Biochemist: The target is the archaeal DNA-directed RNA polymerase subunit Rpo5.

Target sequence: MFTKTKSQLEKPKMSIKKHNLVPKHTLLTDKQKEKLLADLHVTIKELPKIRLSDSAIQPLEAKSNDIIKISRESRSAGNSVYYRIVIE

Starting minibinder: SKREAYLRLFLRDPEALRRFLRSQGFSDDEIETIEFFFNKARNAFSSDEERVERLLRIARPLGTMRRLLREIESQ

The two are predicted to dock like this:
């Protein structure tokens, strides 16, 4: 059975309203990819990975070895950007 | 400097790095990225001076690393 919380008796019905909760995923162009790899001092194979099947990148129609830019906004000045290489 | 001292600590103690990142609200994906570059710096150089310089340099294109530096400064 489910865990018990006493404060559930009156709870607002809320859908996901925070469109900033999901990080933004975009594809890099080939030129952006080359510059990024040089700036980070890594080869294409060294980056952390994301699978082609990941639902967050499906709309991008990425292919293997593309680089995904992932942007996360936080409150005030906490913007965060990181990258993944696409693998099967 | 404060940044350098924390980066040296985190280079020597990966567990301390992970605990700090979790305490500051970094997501699992962000932690993985930061740990990757710390490991890369450890493996690329034998001196902490060079490792710290590399980590400070990659913060320019890597916003997640810039956020780490900001959280360090707020300590």
């Amino acid at each position: 059975m489910f865990t018990k919380t006493k404060s559930q008796l009156e709870k607002p019905k809320m859908s996901i309203k925070k469109h900033n909760l999901v990080p933004k995923h975009t594809l890099l162009t080939d030129k952006q990819k080359e510059k990024l790899l040089a700036d980070l001092h890594v080869t294409i194979k060294e980056l952390p990975k994301i699978r082609l099947s990941d639902s967050a990148i499906q709309p991008l129609e990425a292919k293997s070895n593309d680089i995904i830019k992932i942007s996360r906004e936080s409150r005030s000045a906490g913007n965060s950007v990181y990258y993944r290489i696409v693998i099967e | 400097s404060k940044r350098e001292a924390y980066l040296r600590l985190f280079l020597r103690d990966p567990e301390a790095l992970r605990r700090f990142l979790r305490s500051q609200g970094f997501s699992d994906d962000e932690i993985e990225t930061i740990e990757f570059f710390f490991n890369k710096a450890r493996n690329a150089f034998s001196s902490d001076e060079e490792r710290v310089e590399r980590l400070l340099r990659i913060a320019r294109p890597l916003g997640t690393m810039r956020r780490l530096l900001r959280e360090i400064e707020s300590q």

Structural biologist: All the structures and binding effects we discuss are computed predictions, not measurements.

Biochemist: What happens when the binder takes G25E/D29E?

Structural biologist: Predicted binding is greatly reduced. In the starting binder, the backbone of loop residue G25 hydrogen-bonds to target R72, while D29 in helix 3 rests on target Y82 and forms a salt bridge with target R84. The mutant has no reliable bound structure, so neither mutation can be singled out.

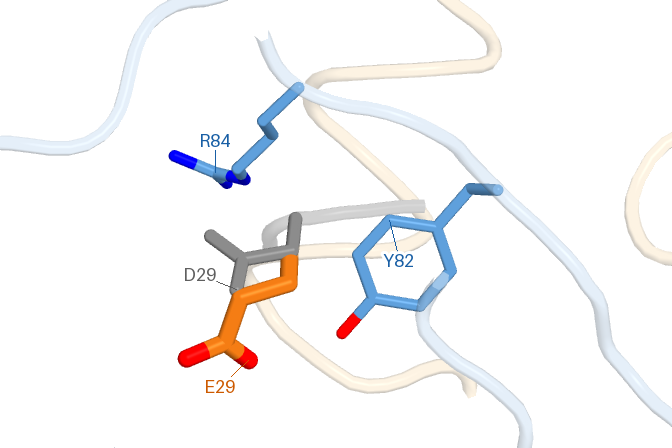
D29E is shown beside target Y82 and R84, with the old side chain gray, the new one orange and target residues blue. Here and below, any dashes link polar atoms that lie close in one sampled model; the text follows the consensus of the predictions, so the two can differ.

Biochemist: What about P61E/G63P?

Structural biologist: Computed binding goes down sharply, leaving no credible complex. The binder's loop residue P61 normally lies against target D39 and L40, and G63 in helix 5 shares a backbone hydrogen bond with target V81. Glutamate may repel that aspartate, though the proline could also disturb the backbone pairing here.

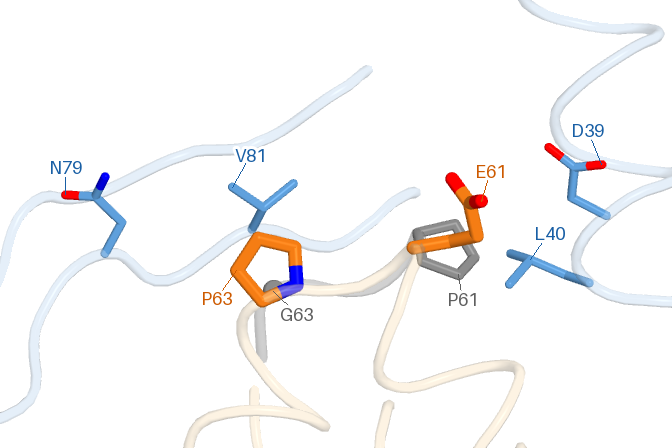
P61E and G63P appear with target D39, L40, N79 and V81.

Biochemist: How does P61H/R67Y fare?

Structural biologist: It is less likely to bind, by the model. Tyrosine removes a positive charge near target R72 and meets target S74 and A77. Histidine, however, keeps only target D39 of the proline's partners, and binder D29 loses its backbone hydrogen bond to target R84. Those losses may outweigh the new packing.

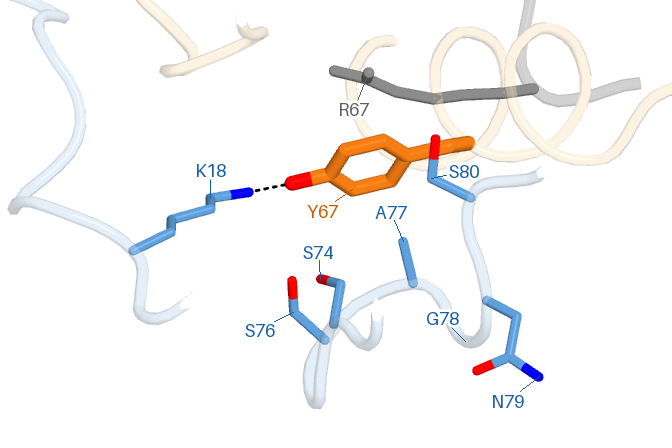
R67Y is drawn with nearby target residues, including S74, S76, A77 and S80.

Biochemist: And F37E/P61F?

Structural biologist: Predicted binding drops a long way, and the binder cannot be placed with confidence. Its F37 originally covers target L40 and V42, a greasy surface that probably suits a carboxylate poorly. Replacing the proline may also loosen the loop over that patch.

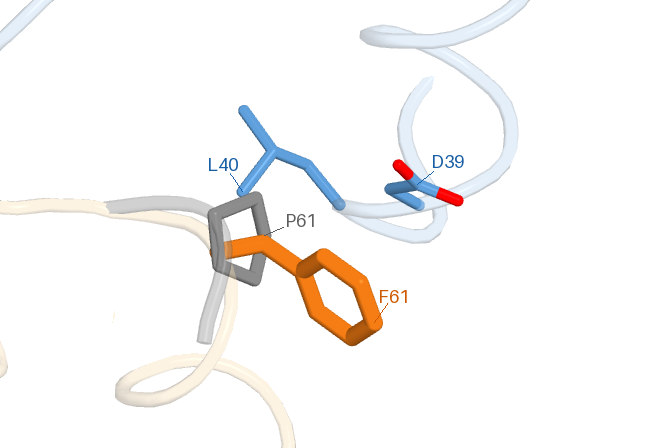
P61F, laid onto the earlier design's pose, is shown with target D39 and L40.

Biochemist: What does E30D/F37Y do?

Structural biologist: It strongly reduces predicted binding. Binder E30 reaches three target residues, pairing with R72, hydrogen-bonding to S80 and leaning on Y82. Aspartate keeps the charge but may be too short for that job. With no trustworthy structure and a second mutation present, that remains an inference.

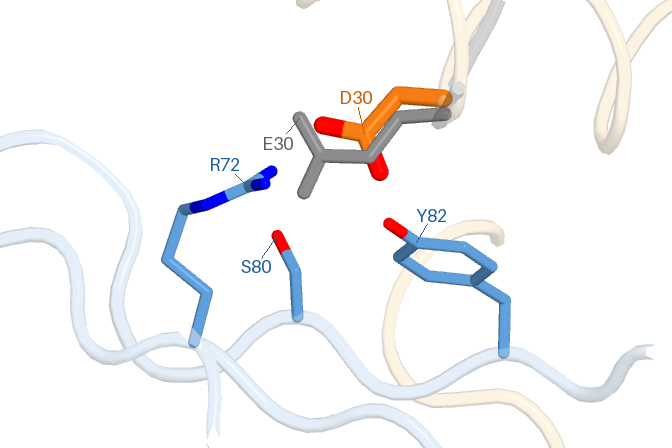
E30D is seen with target R72, S80 and Y82.

Biochemist: How about S27V/E30W/K40P/R67I?

Structural biologist: This design is far less likely to bind, and the model finds no dependable arrangement. It gives up the salt bridges from binder E30 to target R72 and from binder K40 to target E46. Proline may also distort helix 3, but the individual effects cannot be separated.

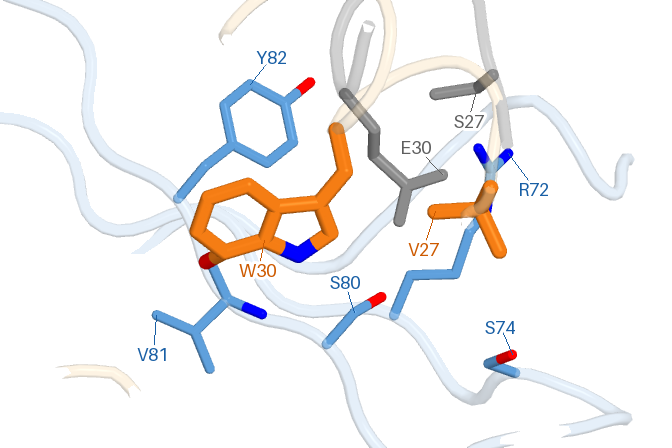
E30W and S27V are pictured with target R72, S74, S80, V81 and Y82.

Biochemist: What comes of S27E/E32I?

Structural biologist: Computed binding falls steeply. The binder's loop residue S27 only grazes target R72, whereas its E32 forms a salt bridge with target R84. Isoleucine cannot replace that pairing, a plausible cost, although there is no convincing complex to inspect.

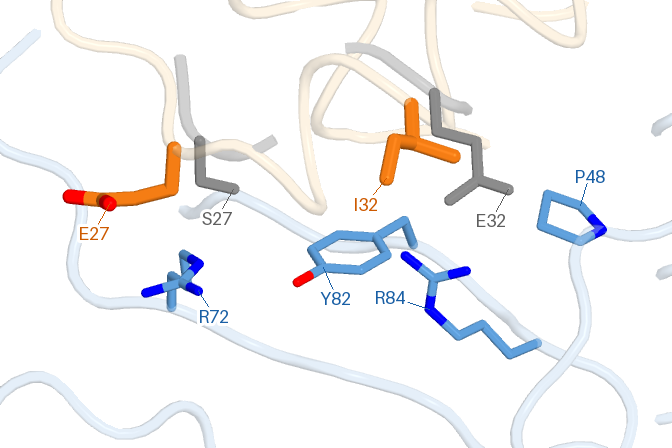
S27E and E32I appear alongside target P48, R72, Y82 and R84.

Biochemist: And the design with F36H/R54K?

Structural biologist: Predicted binding is much reduced, with the binder's placement left uncertain. In the incumbent, still the starting design, F36 sits against target V42, E46 and P48, and R54 in helix 4 against target H41. The more polar histidine may suit the phenylalanine's site poorly, though the lysine could contribute.

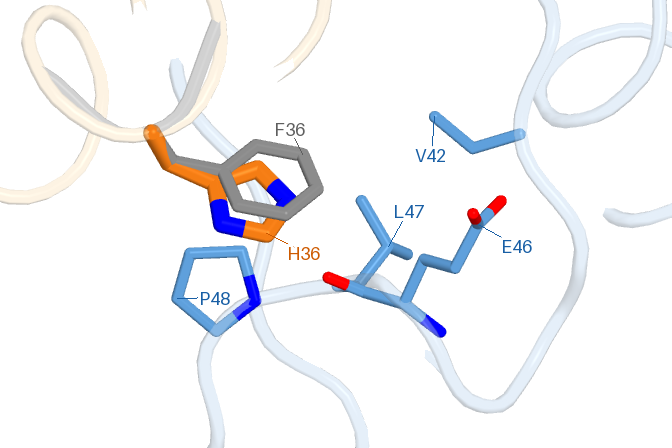
F36H is overlaid on the earlier design's pose, with target V42, E46, L47 and P48.

Biochemist: Where does D29Y/F36Y land?

Structural biologist: Far below the incumbent in computed binding, with no reliable pose. The binder loses the charge that pairs D29 with target R84, and adds a hydroxyl at position 36 that may be awkward to bury. Either could matter.

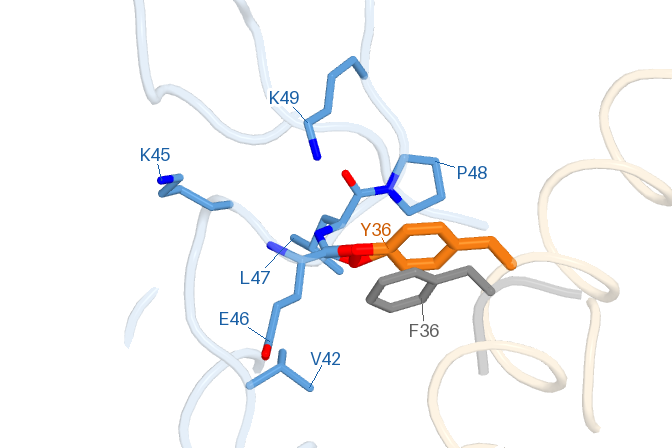
F36Y is shown among target residues including V42, E46, L47 and P48.

Biochemist: What happens with F36M/R54E?

Structural biologist: Predicted binding is greatly improved, and this becomes the incumbent. Both new side chains actually touch less: methionine skims target E46 and P48, and glutamate skims target H41. Elsewhere, binder K40 and R57 gain hydrogen bonds to the backbones of target H41 and D39, respectively, and binder E32 meets target P48, while binder D29 loses its backbone bond to target R84. Neighbors may be settling into better positions, but the contacts do not clearly explain so large a gain.

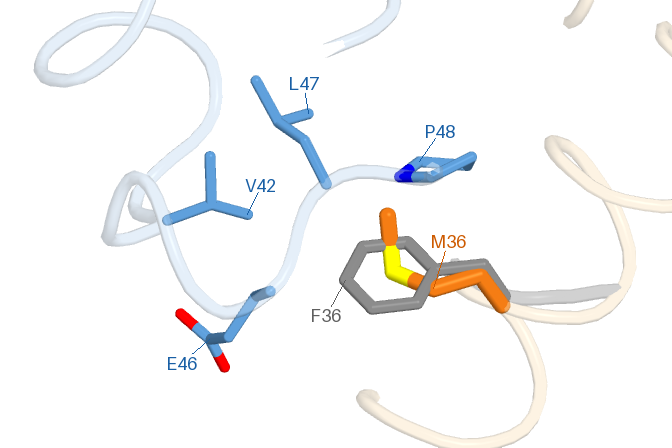
F36M is drawn with target V42, E46, L47 and P48.

Biochemist: From there, what does M36F/T64L do?

Structural biologist: Computed binding goes up, and both mutations are kept. The restored phenylalanine again covers target V42, E46 and P48. In helix 5, leucine trades threonine's side-chain hydrogen bonding for nonpolar contact with target Y82, preserving the backbone pairing with target V81. This incumbent differs from the start only by R54E/T64L, so its advantage does not require methionine.

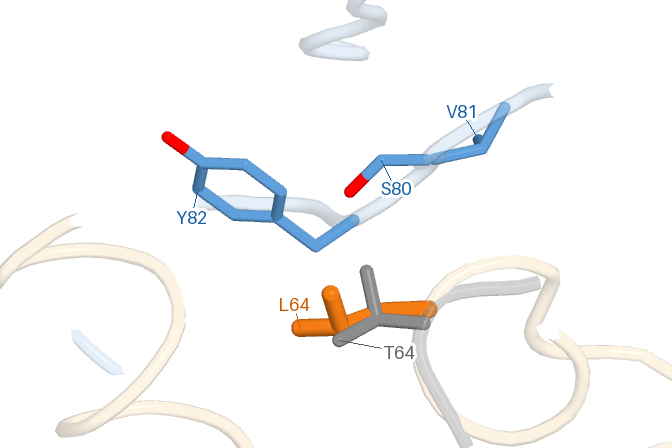
T64L appears beside target S80, V81 and Y82.

Biochemist: How does T33A/F37Y/G63P/R67L compare?

Structural biologist: By the model it is more likely to bind, so all four carry forward. Alanine retains contact with target Y82, tyrosine shifts from target L40 and V42 to P48, and proline settles against target V81. Leucine makes only light contact, but may relieve repulsion from target R72. Binder R57 gains a hydrogen bond to the backbone of target L40, while binder D29 loses its salt bridge.

No single mutation earns the credit. F37Y and G63P both appear in much poorer designs, so their company seems to matter. Here, the replaced glycine has already lost its backbone bond to target V81, perhaps making proline easier to accept.

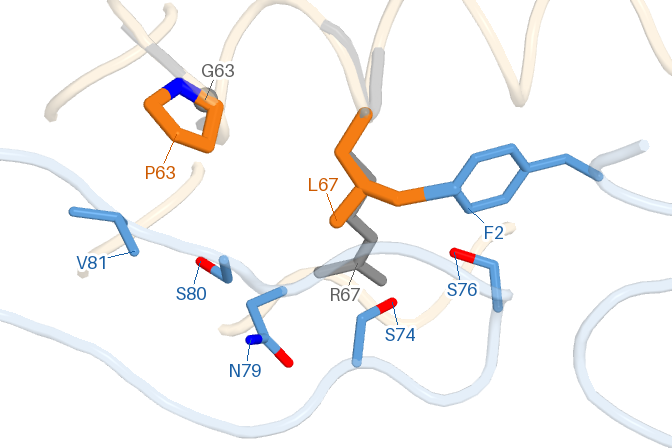
R67L and G63P are shown near target S74, S76, S80 and V81, with the old binder laid onto the new pose.

Biochemist: What about A33Y/L62W?

Structural biologist: Predicted binding is severely reduced. Binder A33 faces target Y82, and the binder's loop residue L62 nestles against target L40 and Y83. Large aromatic rings may overcrowd these sites, though no dependable structure shows a clash.

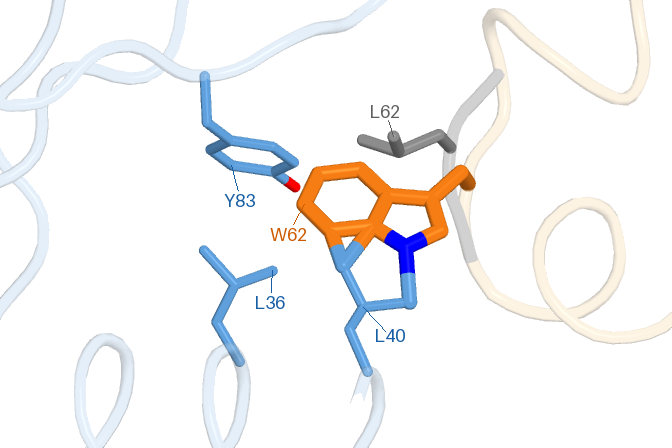
L62W is pictured with target L36, L40 and Y83.

Biochemist: And E30D/R57N/P61E/Q75I?

Structural biologist: Computed binding goes far down, without a credible complex. Binder Q75 has no lasting target contact, but the other three positions do. The design shortens the partner of target R72, removes the arginine bonding to target L40 and H41, and puts an acid beside target D39. Any of these could hurt.

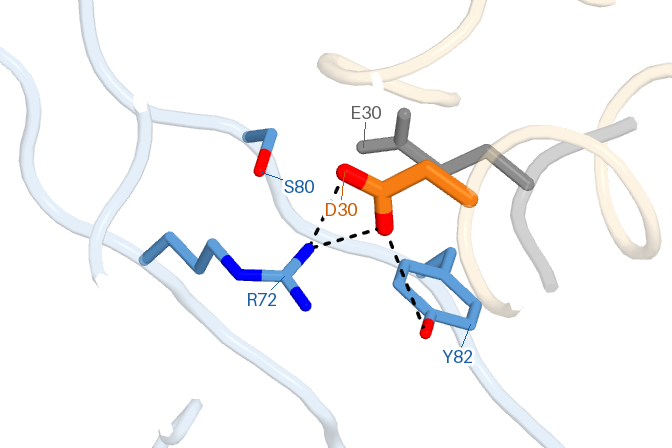
E30D is displayed against target R72, S80 and Y82.

Biochemist: What is the result of R57E/E71D?

Structural biologist: The model makes it much less likely to bind. Neither new residue holds a steady target contact. Binder E71 only brushes target S76 in the incumbent, so the likelier cause is losing the hydrogen bonds from binder R57 to target H41 and the backbone of target L40.

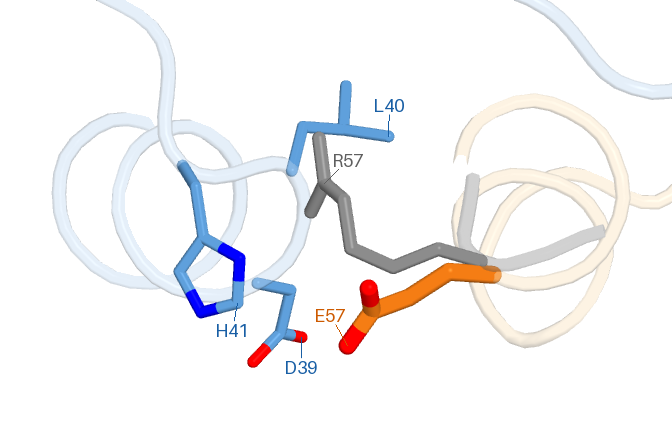
R57E is seen with target D39, L40 and H41.

Biochemist: How does P61K/E71M turn out?

Structural biologist: Predicted binding falls heavily. Lysine touches target D39 but lacks proline's contact with target L40, and methionine hardly reaches target A77. The binder shifts, regaining its D29 salt bridge to target R84 but losing the packing of its Y37 on target P48 and its K40 on target E46. Proline may help hold the loop in register.

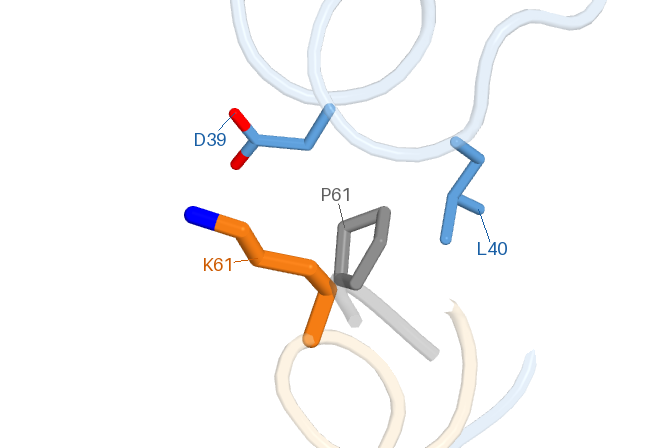
P61K is drawn beside target D39 and L40.

Biochemist: What does S27K/E32R give?

Structural biologist: A large reduction in computed binding, with no well-defined complex. The salt bridge from binder E32 is no longer possible, and positive side chains now occupy positions near target R72 and R84, where repulsion is plausible.

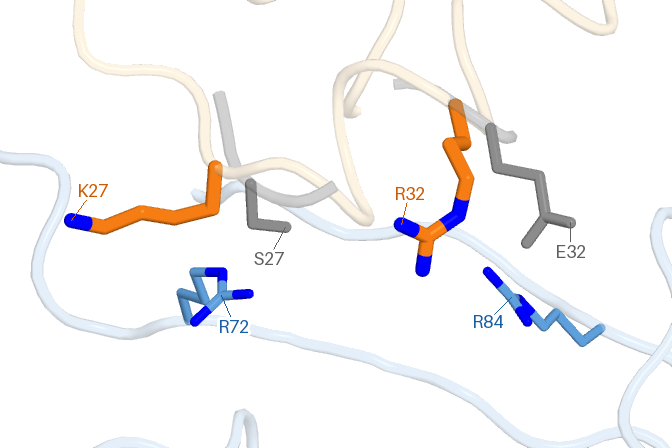
S27K and E32R appear with target R72 and R84.

Biochemist: Which design is best overall?

Structural biologist: The one carrying T33A/F37Y/R54E/G63P/T64L/R67L. Its predicted binding is greatly improved over the start, and its interface is modelled with confidence.

Final sequence: SKREAYLRLFLRDPEALRRFLRSQGFSDDEIEAIEFYFNKARNAFSSDEERVEELLRIARPLPLMRLLLREIESQ

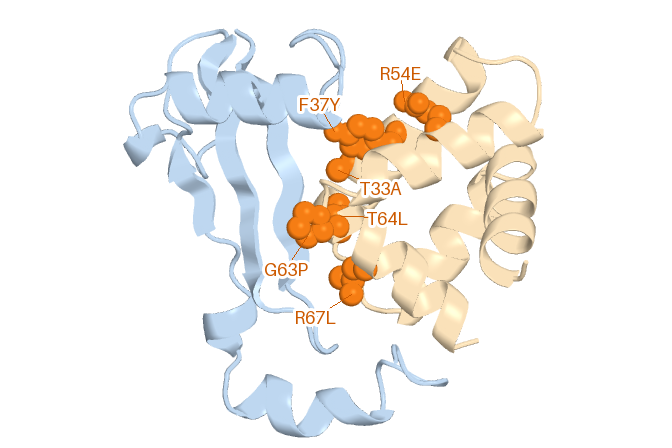
The whole final complex shows the target in pale blue, the binder in pale orange and side chains differing from the start as orange spheres.

Biochemist: So what does this target want from a binder?

Structural biologist: The predictions favor acids facing its arginines: binder E30 for target R72, and binder E32 for target R84, which also bonds to the backbone of binder D29. Further along helix 3, they favor a small residue at 33 against target Y82, aromatic F36 and Y37 around target P48, and K40 against target E46. In helix 4, the preferred combination is glutamate at 54 with arginine at 57, the latter hydrogen-bonding to target L40 and H41.

The binder's P61, L62, P63 and L64 form a compact nonpolar stretch over target L40 and the V81 to Y83 strand, with a backbone hydrogen bond to target V81.

The predictions argue against shortening binder E30, replacing its R57 or P61, adding bulky rings at 33 and 62, or placing positive charge near the target's arginines. Since every design changes several residues, these preferences are firmer for the combinations than for any one mutation.